# Designing a minibinder against PhaE

The target is PhaE, a subunit of poly(3-hydroxyalkanoate) polymerase, and the starting design is a 66-residue minibinder. Every structure and binding effect described here is predicted by computation rather than measured.

Target sequence: MAEYTTPITTTFEMQRQAIKQGQNAVEQGVEFQQTVSEAFVDSLGSQESAQRRTVELSKTAFHSYLDAMESTVPGAAGSVEEVREAVDEQFEFLLENHAELFENIEEETRDGLDAYDELTTDYLDAMDEQIEMVLEAHEDLEGQSIEAAEQVEDQLEQMQDQVEQVQDQVQEVQEQAQESLEA

Starting design: SKEILAKLLEELIRIIESEKYWLTFNYNFNKKKGGDKKKGKKLKKKIKKADKNKDRLIRLLKKLED

The binder lays two helices against a helical surface of PhaE. On its first helix, L5, L8 and L12 cover the target's F62 region, S18 and E19 hydrogen bond to target Q51, and W22 and F25 meet target F40 and I105. Its second helix runs past target Q90 and F93, forming salt bridges along the way. Each design below is made from the parent sequence, the best so far, and compared with it. Mutations are always in the binder.

1. L8F, K46E and L57Y together rank far lower. In the parent, L8 sits against target A61, F62 and Y65, K46 pairs with target E100, and L57 rests on target Q90. The variant cannot be placed reliably. Crowding by the new rings and repulsion from the reversed charge are both plausible causes.

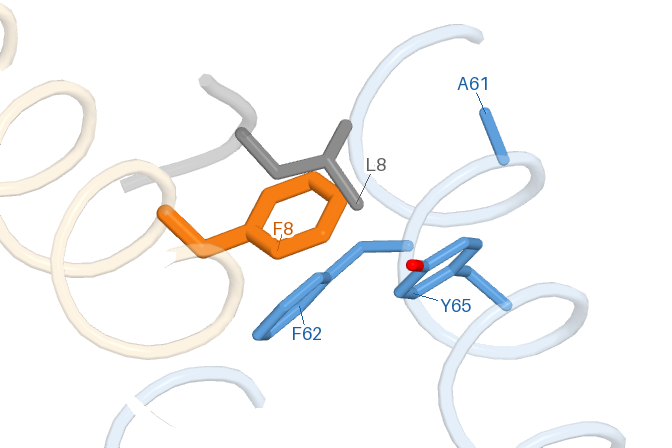
L8F beside target A61, F62 and Y65, with the old side chain gray, the new one orange and target residues blue. Throughout, dashed lines are the polar contacts of just the one model drawn; the text follows the consensus of the predictions, so the two can differ.

2. With E11I, E19F and N26D, the modelled interaction gets weaker. F19 lies against target F93, L94 and L101 but gives up the glutamate's hydrogen bonds to target Q51 and H98. D26 brings a negative charge near target E108, a likely penalty, while position 11 only grazes the target before and after.

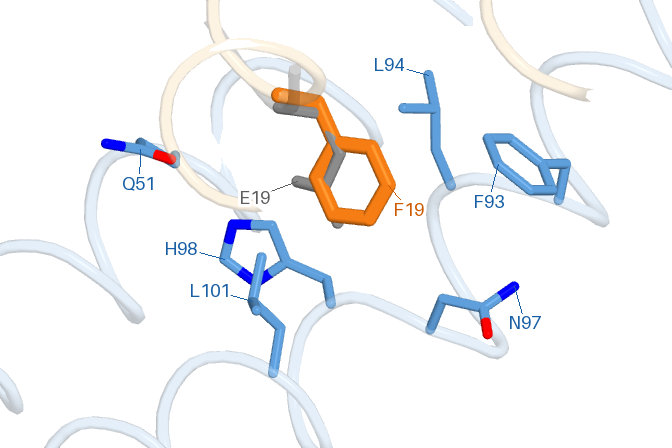
E19F among target Q51, F93, L94, H98 and L101.

3. E19S, F25L and K63L make the modelled interaction much weaker. No dependable binding mode emerges, so the old contacts are the only guide. Serine may be too short to reach target Q51 and H98, leucine may cover target F40 and I105 less well, and L63 cannot keep the salt bridge to target E82.

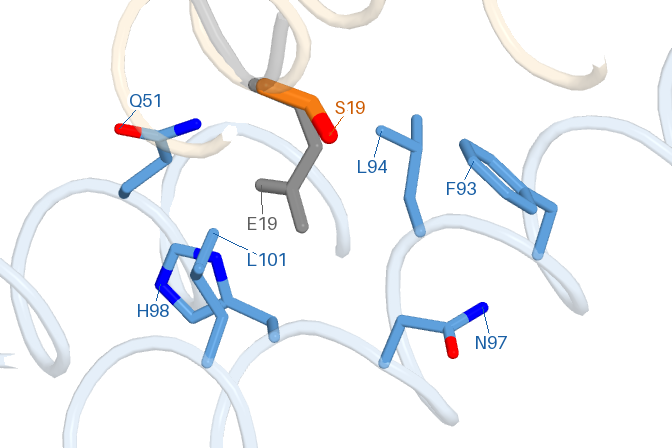
E19S overlaid on the parent's pose, near target Q51, L94 and H98.

4. I15L and E19L leave the ranking about where it was. L15 keeps target V55 and L94 but loses T54, and L19 trades hydrogen bonds for packing against target F93, L94 and N97. The added nonpolar contact may offset the lost polar ones. The parent sequence stays.

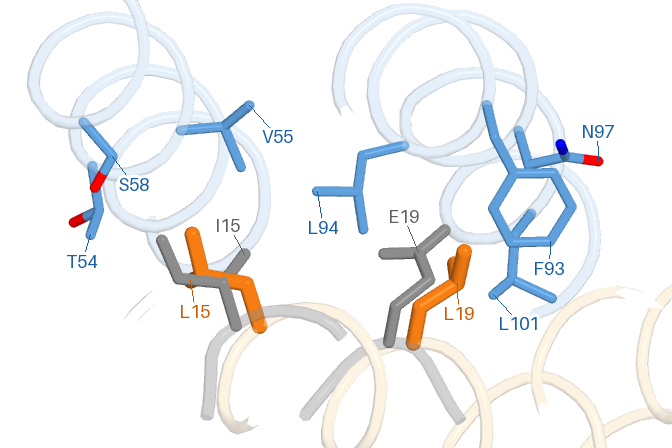
I15L and E19L with target T54, V55, F93, L94 and N97.

5. The design combining E19L, K46R and K49F ranks far lower. Its position on the target is uncertain. Since E19L is tolerated in design 4, suspicion falls on replacing the lysines: K46 engages target N97 and E100, and K49 lies along target F93. Their effects cannot be separated.

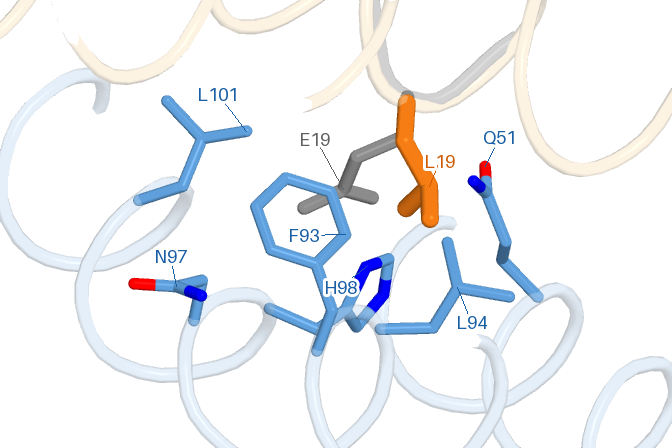
E19L overlaid on the parent's pose, near target Q51, F93, L94 and H98.

6. After L5D and L60V, the modelled interaction is much weaker, with no reliable placement. The parent's L5 nestles against target F62 and Y65, whereas L60 only brushes target A86. Putting a charged aspartate against aromatic rings, where it would have to shed water, seems the likelier problem.

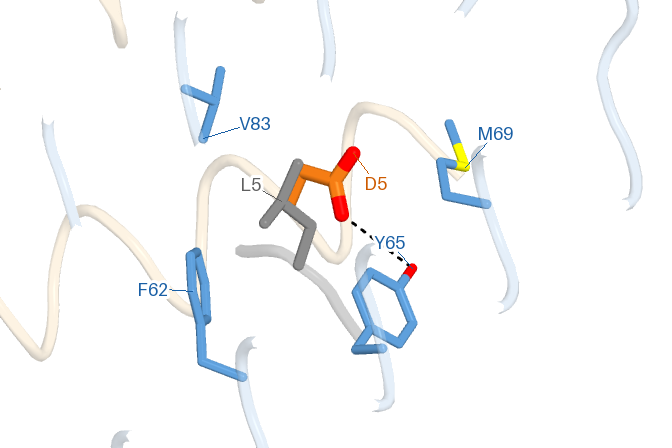
L5D with target F62, Y65, M69 and V83.

7. N26L and L60M strengthen the modelled interaction, and this becomes the parent sequence. L26 keeps the asparagine's contacts with target L101 and I105 and adds N104 and E108. The longer M60 settles onto target V83 and A86. Both extend the packing, so either or both may be responsible.

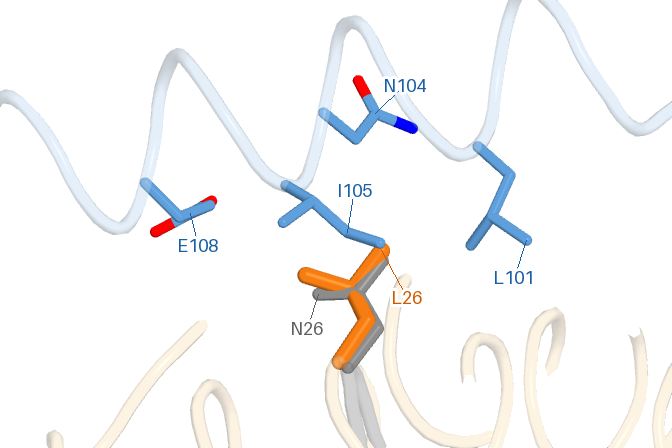
N26L with target L101, N104, I105 and E108.

8. S1D paired with L12Y ranks far lower. In the parent, S1 makes a backbone hydrogen bond to target Y65, and L12 fits among target F62, V87, Q90 and F91. With no trustworthy structure for the variant complex, the cause could be the new charge, the larger ring or their combination.

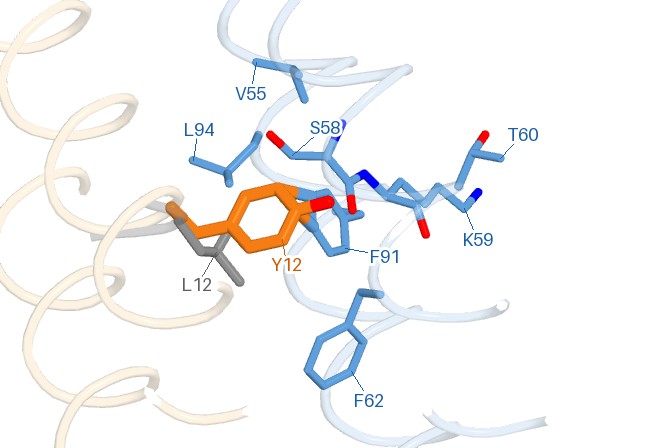
L12Y with target V55, S58, F62, F91 and L94.

9. S1I, K49Y and M60W weaken the modelled interaction. I1 gains contact with target M69, and Y49 hydrogen bonds to target E89. However, W60 and binder R56 both lose target A86, and binder L57 loses target Q90. The bulky tryptophan may be unsettling the second helix, though it is not tested alone.

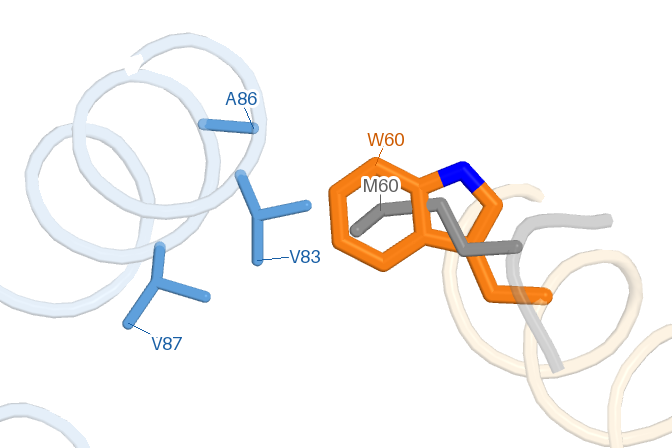
M60W with target V83, A86 and V87.

10. With F29L and N30Y, the design ranks higher, and both mutations join the parent sequence. L29 keeps target E108 but lets go of T109, while Y30 leans on E108, which the asparagine only skimmed. Binder K39 loses its salt bridge to that same glutamate. The tyrosine's packing may outweigh these losses, but the contacts do not clearly explain the gain.

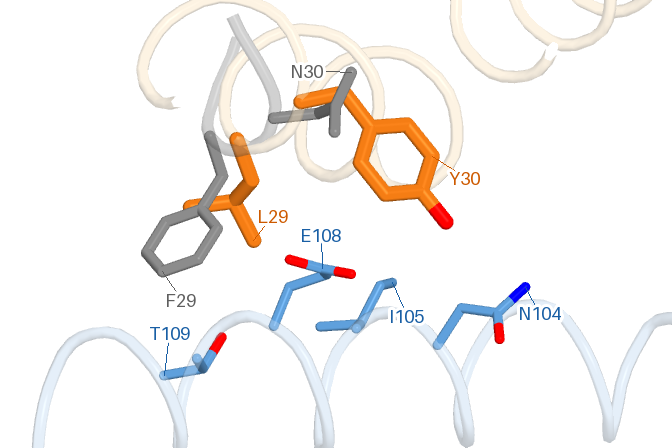
F29L and N30Y with target N104, I105, E108 and T109.

11. I15H, S18N and G34S give a stronger modelled interaction, and all three are carried forward. H15 preserves the packing against target T54, V55 and L94 and adds a hydrogen bond to target S58, so a polar ring plausibly suits this mixed patch. N18 keeps the bond to target Q51, and position 34, in the binder's loop, makes no lasting contact either way.

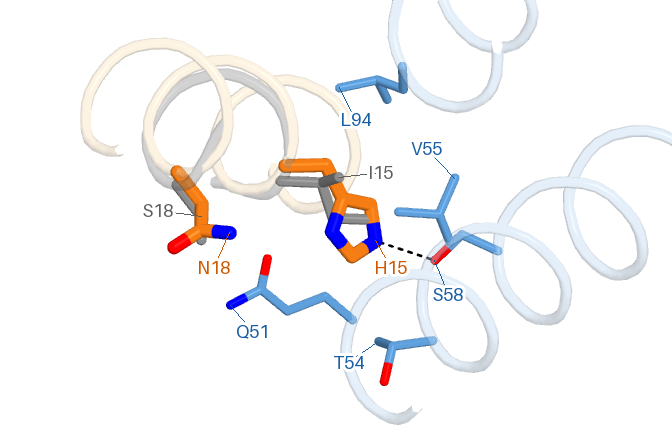
I15H and S18N with target Q51, T54, V55, S58 and L94.

12. K33F, R56E and L57V make little difference to the ranking and are not kept. The salt bridges from K33 to target E108 and D111, and from R56 to target E89, disappear, while V57 still meets target Q90. These charge pairs apparently contribute little, perhaps because water competes for them.

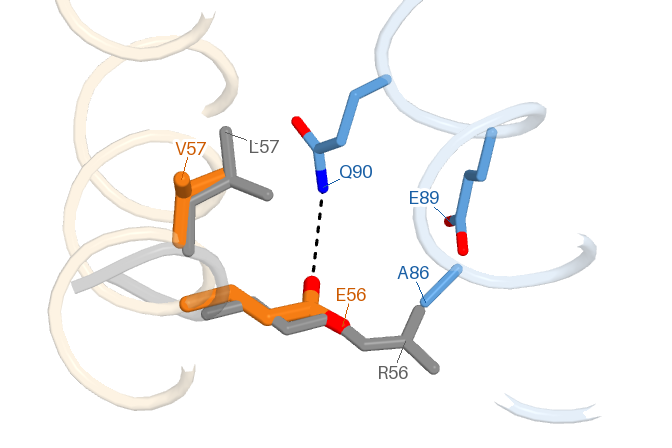
R56E and L57V with target A86, E89 and Q90.

13. L9M with L12Y ranks about level, so the parent sequence stands. M9 draws back from target F62. Y12 keeps target F62 and F91, exchanges V87 for L94 and hydrogen bonds to Q90. Tyrosine can therefore fit here, which suggests that design 8 suffers from S1D or from its different sequence background.

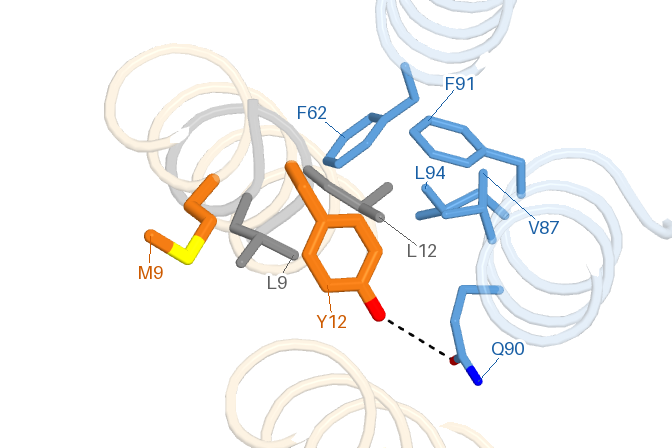
L9M and L12Y with target F62, V87, Q90, F91 and L94.

14. Under E11L and E19H, the modelled interaction is essentially unchanged, and neither is adopted. The glutamates' hydrogen bonds to target S58 and H98 give way to packing, with L11 against target S58 and H19 against target F93 and L94. As in design 4, the exchange appears roughly even.

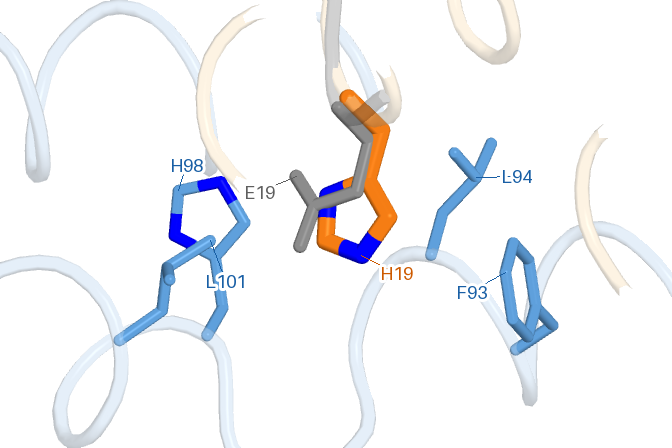
E19H with target F93, L94, H98 and L101.

15. L5V and L12G rank lower than the parent. The shorter V5 reaches target Y65 but not F62. G12 makes a backbone hydrogen bond to target Q90 but has no side chain to fill the space between F62, V87 and F91. Lost hydrophobic packing is the likely cost, and glycine may also loosen the helix.

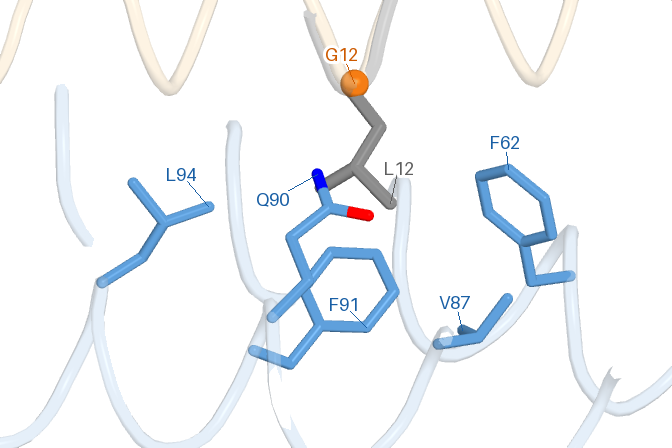
L12G with target F62, V87, Q90, F91 and L94.

The best overall is design 11, which carries I15H, S18N, N26L, F29L, N30Y, G34S and L60M. It ranks far higher than the start, and its interface is predicted with confidence.

Final design: SKEILAKLLEELIRHIENEKYWLTFLYNLYKKKSGDKKKGKKLKKKIKKADKNKDRLIRMLKKLED

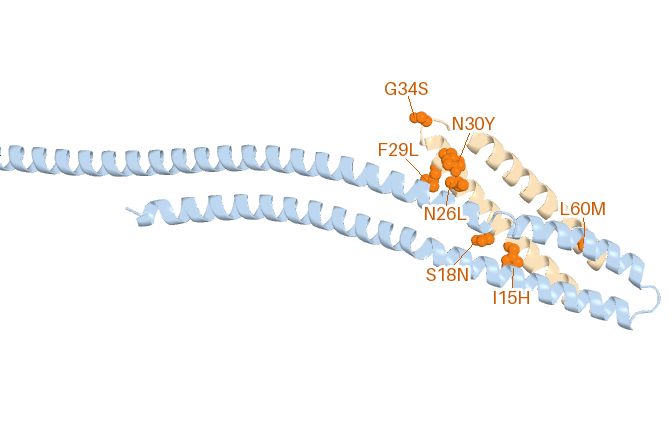
The final complex, with the target pale blue, the binder pale orange and side chains that differ from the start as orange spheres.

What does PhaE want from a binder? The predictions favor a largely hydrophobic first helix, with leucines at 5, 8 and 12 around target F62, although tyrosine can fit at 12. Binder W22 and F25 cover target F40 and I105. The higher-ranking designs add a side chain that both packs and hydrogen bonds at 15, leucine at 26, leucine and tyrosine at 29 and 30, and a flexible methionine at 60, while keeping a hydrogen bond from 18. Because these mutations arrive in groups, individual credit remains an inference.

Binder positions 11 and 19 can trade hydrogen bonds for packing, and the salt bridges from 33 and 56 look dispensable. The predictions disfavor combinations that shrink the leucines at 5 and 12, put acidic residues at 1, 5, 26 or 46, or introduce large aromatic rings at 8, 49, 57 or 60.